# Substitutions in a minibinder against a Methanosarcina Fido domain protein

The target is a Fido domain-containing protein from Methanosarcina, and the sequence used may represent a single domain.

Target sequence: MFEYLIKESNTIFENAAIIVYTIVAKHPFFNGNKRTGYEAMNFVIEDAGYKFTSTDKEMIEFIIRVATTENEMSIEEIKEWIIRHTERT

The site comprises helical surfaces and an intervening loop, H27 to G32. It combines nonpolar residues, including I19, I23, F29, A40 and F43, with charged ones such as K26, E39 and D47.

Starting binder, 69 residues: MHVEKVAPGESLTIPLSDGNTIELRNLSPDEDDPRFEVLIRLPDRGRSIRLRFPADDGRDLRRVEREVE

In silico complex, binder last:
Amino acid sequence: MFEYLIKESNTIFENAAIIVYTIVAKHPFFNGNKRTGYEAMNFVIEDAGYKFTSTDKEMIEFIIRVATTENEMSIEEIKEWIIRHTERT
Amino acid sequence: MHVEKVAPGESLTIPLSDGNTIELRNLSPDEDDPRFEVLIRLPDRGRSIRLRFPADDGRDLRRVEREVE
Repeated sequence: MFEYLIKESNTIFENAAIIVYTIVAKHPFFNGNKRTGYEAMNFVIEDAGYKFTSTDKEMIEFIIRVATTENEMSIEEIKEWIIRHTERT
Repeated sequence: MHVEKVAPGESLTIPLSDGNTIELRNLSPDEDDPRFEVLIRLPDRGRSIRLRFPADDGRDLRRVEREVE
């Protein structure tokens, strides 16, 4: 049971990280990628029973950092940021 | 991971962990009027959720009601 619960949490954060990376870092749309990526990431997190604890400024800086191509954040770095800035509701 | 541009009228499905997927749909009438739909399918949780993003509001979004399987 405990190991299973840990695995489920990692899947949720992994999914959120892949979503924001794919949309924000890889720019599949011609416009609105930051907004779309943020909203999709936030939805997956909230649907799983978590909420972000970051300030608006911290979130904006994070999204801009994800969008940065030089020294691009890895999916693992993105996942770690999300884990550190979320809590169960 | 290579992600192609999603042009107006096109969609792209991207795999997530554990067989989950996200589908990106571009409903924009043109590049200056972005309208997107994101379908997040989470079969491991038994959920499918749609989000729609109108072009004229960053915060006046009408979230699509969640579709739960």

The binder meets this site with its strands and loops. Each trial modifies the template, meaning the best design so far. All structures and effects on binding are computed rather than measured, and may be mistaken.

## Trial 1: L16Y + L24F + P34M + P54K

L16Y + L24F + P34M + P54K is predicted to be severely damaging. In the template, strand residue L16 lies against target N15, I18 and I19, and L24 against target I23, P28 and F29, while neither proline makes a stable contact. The variant cannot be placed reliably on the target. Aromatic rings may crowd the leucine sites, but no single substitution can be blamed.

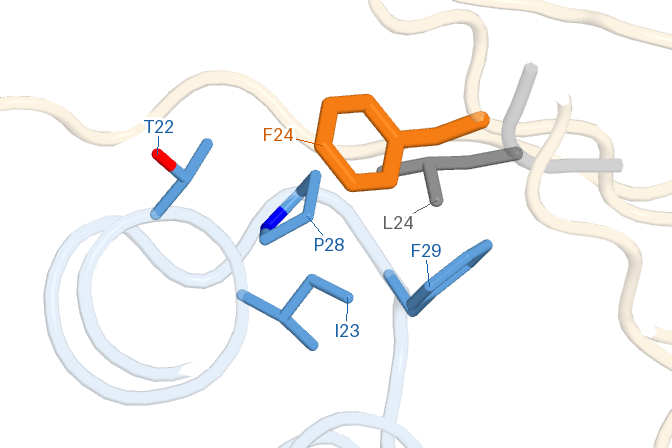
Binder L24F beside target T22, I23, P28 and F29, with the old side chain gray, the new one orange and the target residues blue. In every panel, a dashed line is a polar contact in that particular model; some don't hold up in repeat predictions, and the text doesn't count them.

## Trial 2: M1E + K5H + V6S + F53T

Predicted binding is reduced by M1E + K5H + V6S + F53T. Originally, binder loop residues K5 and V6 hydrogen-bond to the target backbone at H27 and P28, M1 grazes the surface, and F53 in strand 4 rests on target T36. The variant has no dependable bound arrangement, so loss of aromatic packing is only one possible cause.

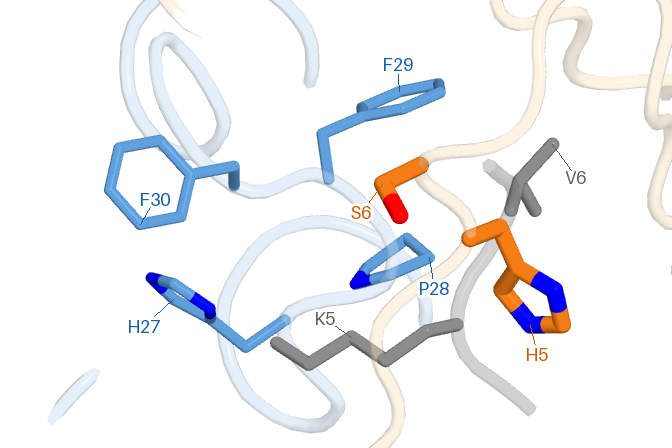
Binder K5H + V6S with target H27, P28, F29 and F30.

## Trial 3: I22M

I22M gives a large predicted gain and enters the template. Isoleucine at this strand 2 position contacts only target I19, whereas methionine also reaches target T22 and I23. The longer, flexible side chain probably fills space along the helix that branched isoleucine leaves empty.

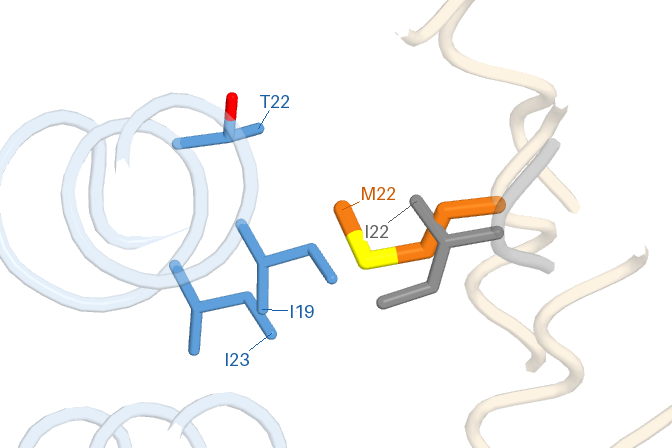
Binder I22M with target I19, T22 and I23.

## Trial 4: P54H + R63L

P54H + R63L is predicted to be advantageous, and both are carried forward. In strand 5, R63 contacts target F43 and forms a salt bridge with target D47; leucine instead rests against target E39. Binder position 54 has no persistent contact either way. Elsewhere, binder V3 gains packing with target T22, and binder P34 and F36 with target F30. A subtle reseating may explain the gain, though the substitutions cannot be separated.

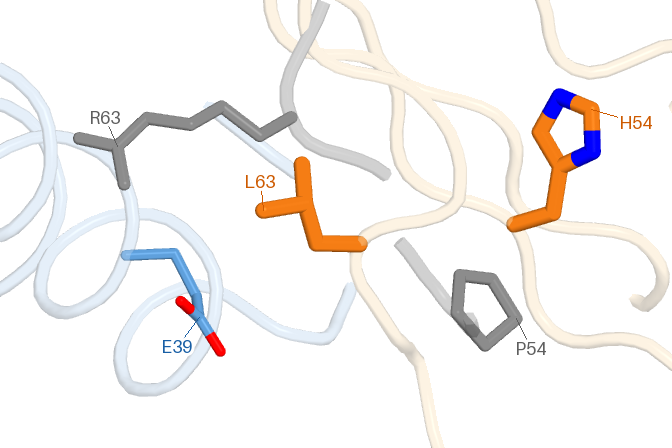
Binder R63L + P54H with target E39, the old binder superimposed on the new pose.

## Trial 5: V3D + K5N

Predicted binding is essentially unchanged by V3D + K5N, and the template stays. Binder position 3 keeps target K26 but loses T22, while N5 lacks the lysine's hydrogen bond to target H27 and only brushes P28. These loop contacts may contribute little, or new packing between binder N26 and target F29 may compensate.

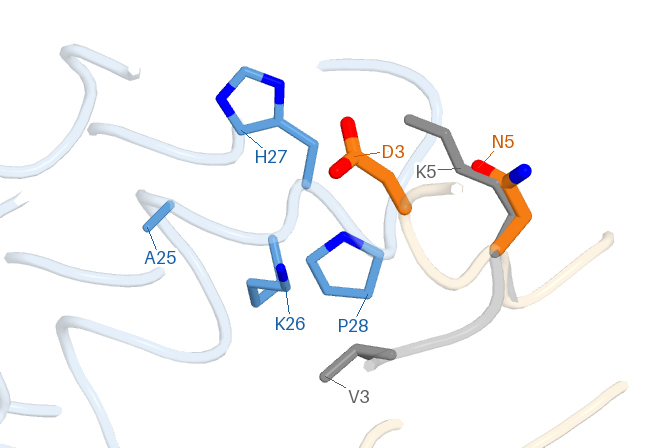
Binder V3D + K5N with target A25, K26, H27 and P28, the old binder superimposed on the new pose.

## Trial 6: M22I + G58A

The M22I + G58A variant is predicted to bind worse. Restoring isoleucine gives up target T22 and I23, leaving I19, while loop position 58 engages the target in neither form. This mirrors trial 3 and points to the reversion as the likely cause.

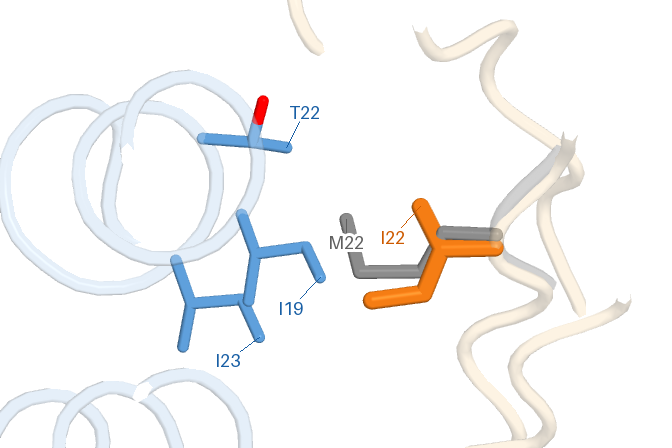
Binder M22I with target I19, T22 and I23.

## Trial 7: E4A + L51V

E4A + L51V produces a predicted loss. L51 in strand 4 spans target A40 and F43, but the shorter valine reaches only F43. Binder loop position 4 remains marginal to target P28, so the shortened strand residue is the more plausible explanation.

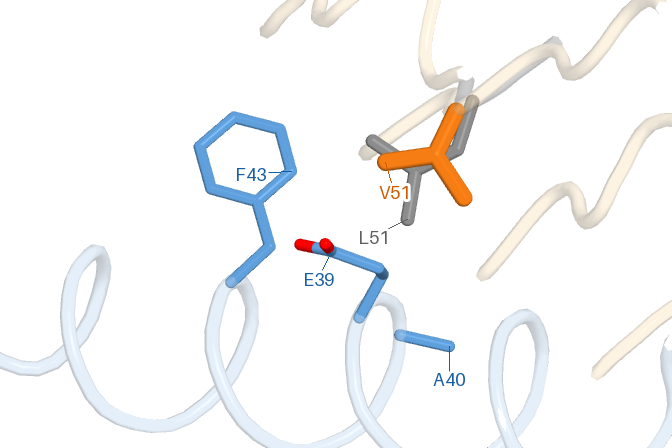
Binder L51V with target E39, A40 and F43.

## Trial 8: A7E

A7E is predicted to be tolerated, with no clear gain, and is not adopted. Neither side chain at this loop position holds a target contact, which probably explains why the added charge matters little.

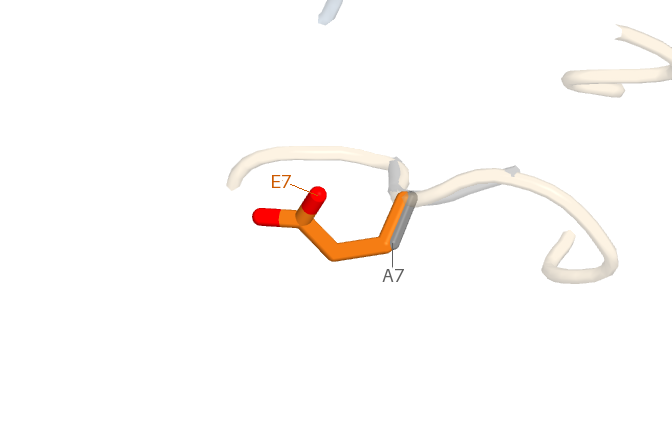
Binder A7E, with no target residue near enough to draw.

## Trial 9: P34Y

P34Y leaves predicted binding about the same, so the template is retained. The loop proline lies against target F30, whereas tyrosine only skims target N31. Binder K5 gains a hydrogen bond to the backbone of target F29, possibly offsetting the lost packing.

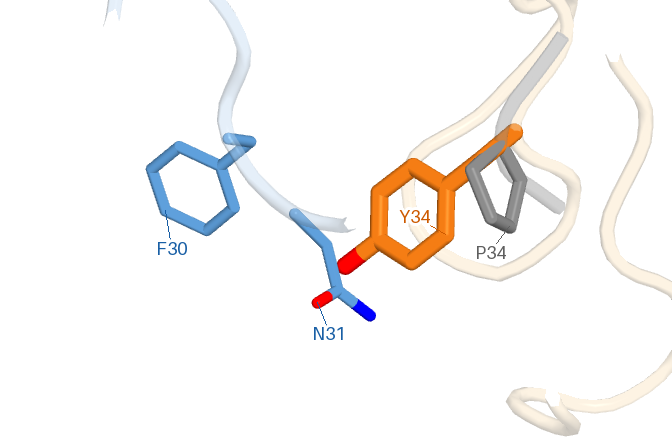
Binder P34Y with target F30 and N31.

## Trial 10: M22G + R25G

M22G + R25G is predicted to be damaging. Removing the methionine side chain abolishes its packing with target I19, T22 and I23, while binder position 25 stays at the fringe of target F29. Besides leaving a likely gap, the glycines may destabilize strand 2.

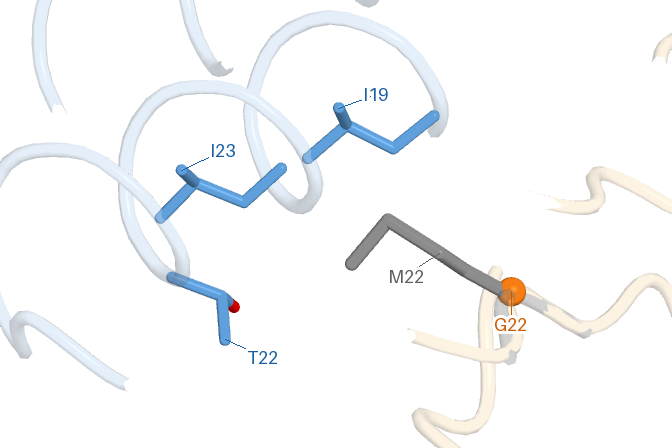
Binder M22G with target I19, T22 and I23.

## Trial 11: K5H

K5H is predicted to be neutral and is not kept. Lysine hydrogen-bonds to the backbone of target H27 and leans on P28; histidine bonds to the backbone of target P28 and leans on F30. The target loop appears to accept either arrangement.

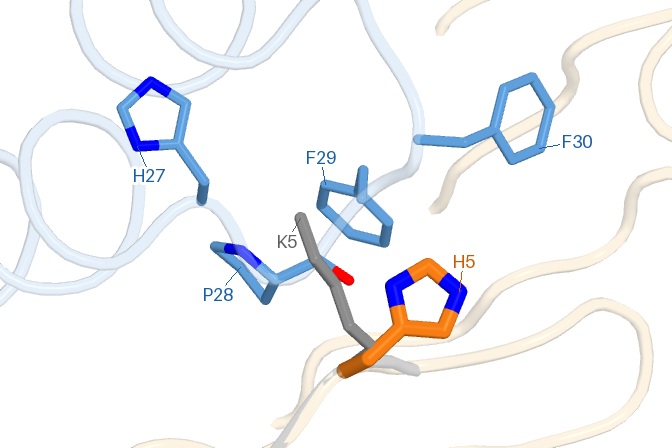
Binder K5H with target H27, P28, F29 and F30.

## Trial 12: L51R

L51R causes a large predicted loss. Arginine retains target F43 but loses A40, and binder F36, L61 and L63 lose packing with target F30, G32 and E39, respectively. A long, charged side chain probably fits poorly on this nonpolar patch and disturbs the wider interface.

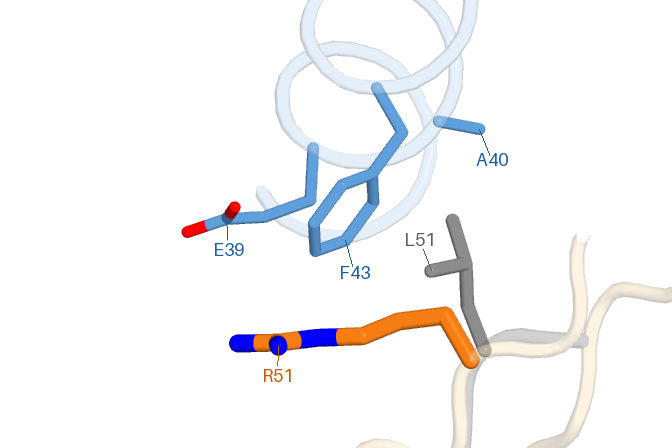
Binder L51R with target E39, A40 and F43.

## Trial 13: L42Y + F53Y

With L42Y + F53Y, predicted binding is reduced. Binder position 42, in strand 3, remains peripheral. Y53 keeps target T36 and exchanges packing with target E39 for a hydrogen bond, while binder D18 loses its hold on target T11. The new bond may not repay the cost of stripping water from the hydroxyl, although neither tyrosine is tested alone.

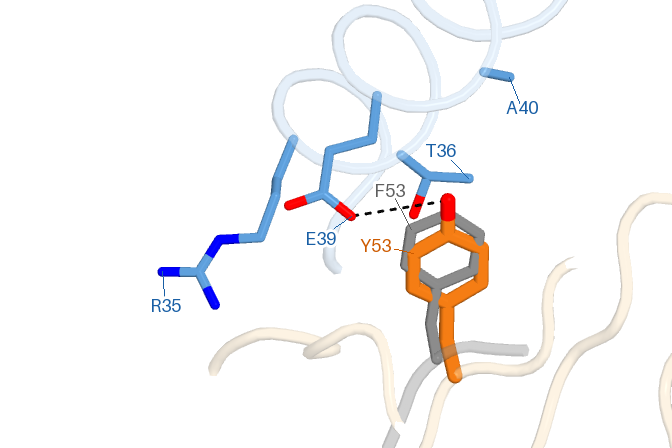
Binder F53Y with target R35, T36, E39 and A40.

## Trial 14: M1G + I49K

The M1G + I49K variant is predicted to bind far worse. The binder's first residue trades packing with target Y21 and T22 for a backbone hydrogen bond to target K26. In strand 4, I49 contacts target F43 and D47, but lysine keeps only F43 and forms no salt bridge with D47. Lost packing at either position could contribute.

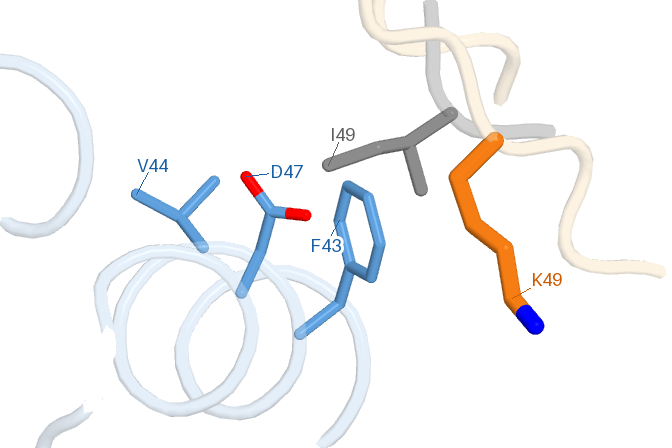
Binder I49K with target F43, V44 and D47.

## Trial 15: N20V + I49M

Predicted binding is sharply reduced by N20V + I49M. Position 20 in strand 2 scarcely meets the target before or after. M49, like K49, keeps target F43 and loses D47. This suggests a need for isoleucine's branched, strand-favoring shape, but the modest contact changes do not fully explain so large a loss, and N20V may share responsibility.

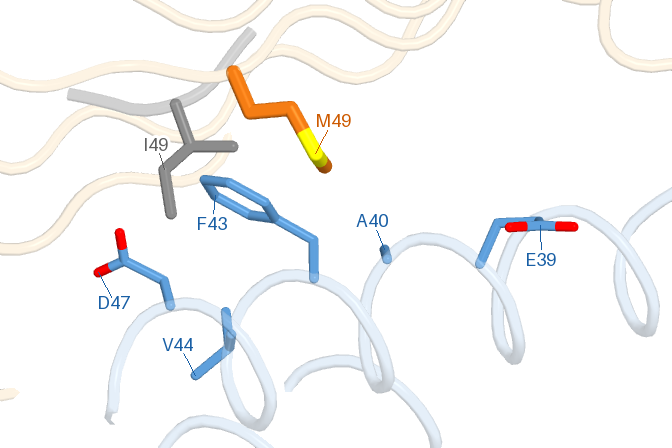
Binder I49M with target E39, A40, F43, V44 and D47.

## Trial 16: A7E + V38I + L39I + R59Q

A7E + V38I + L39I + R59Q improves predicted binding, and all are adopted. In strand 3, V38 only approaches target I23, T36 and A40, whereas the larger isoleucine settles against target F29, T36 and A40. The other substituted positions lack stable target contacts, and A7E alone is neutral. V38I is therefore the likeliest contributor, although it is not isolated.

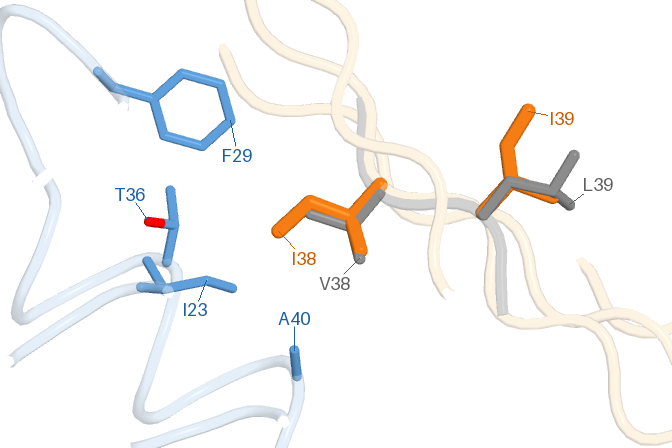
Binder V38I + L39I with target I23, F29, T36 and A40.

## Final design: A7E + I22M + V38I + L39I + P54H + R59Q + R63L

The trial 16 design is the best overall. It is predicted to bind far better than the starting binder, and its interface is modelled with confidence.

Final sequence: MHVEKVEPGESLTIPLSDGNTMELRNLSPDEDDPRFEIIIRLPDRGRSIRLRFHADDGQDLRLVEREVE

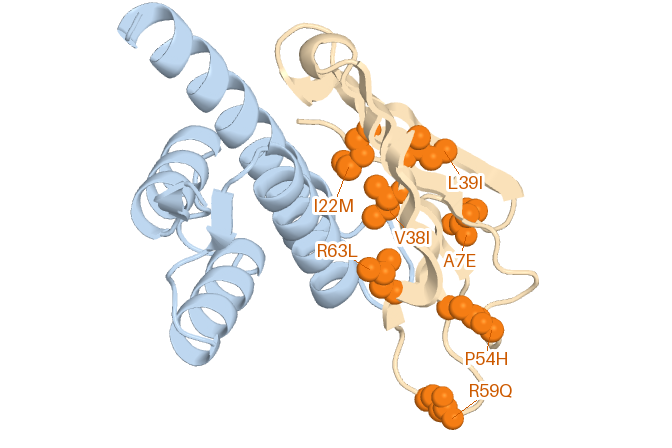
The final complex, with the target pale blue, the binder pale orange and side chains that differ from the start as orange spheres.

## What the predictions favor for this target

The predictions favor strands bearing closely fitted nonpolar side chains. The clearest preference is for methionine at binder position 22, reaching across target I19, T22 and I23, with L16 and L24 packing nearby. Against the target surface from T36 to D47, the favored binder residues are I38, I49, L51 and F53, although only position 51 is tested alone. Polar contacts complete the interface: binder D18 bonds to target T11, binder V6 pairs with the backbone of target P28, and binder R45 and R47 form salt bridges with target D47.

Binder loop positions 3, 5, 7 and 34 tolerate some variation. The predictions argue most directly against arginine at binder position 51 and shorter side chains at 22. On the weaker evidence of combined substitutions, they also disfavor valine at 51, lysine or methionine at 49, threonine or tyrosine at 53, and aromatic rings at 16 and 24.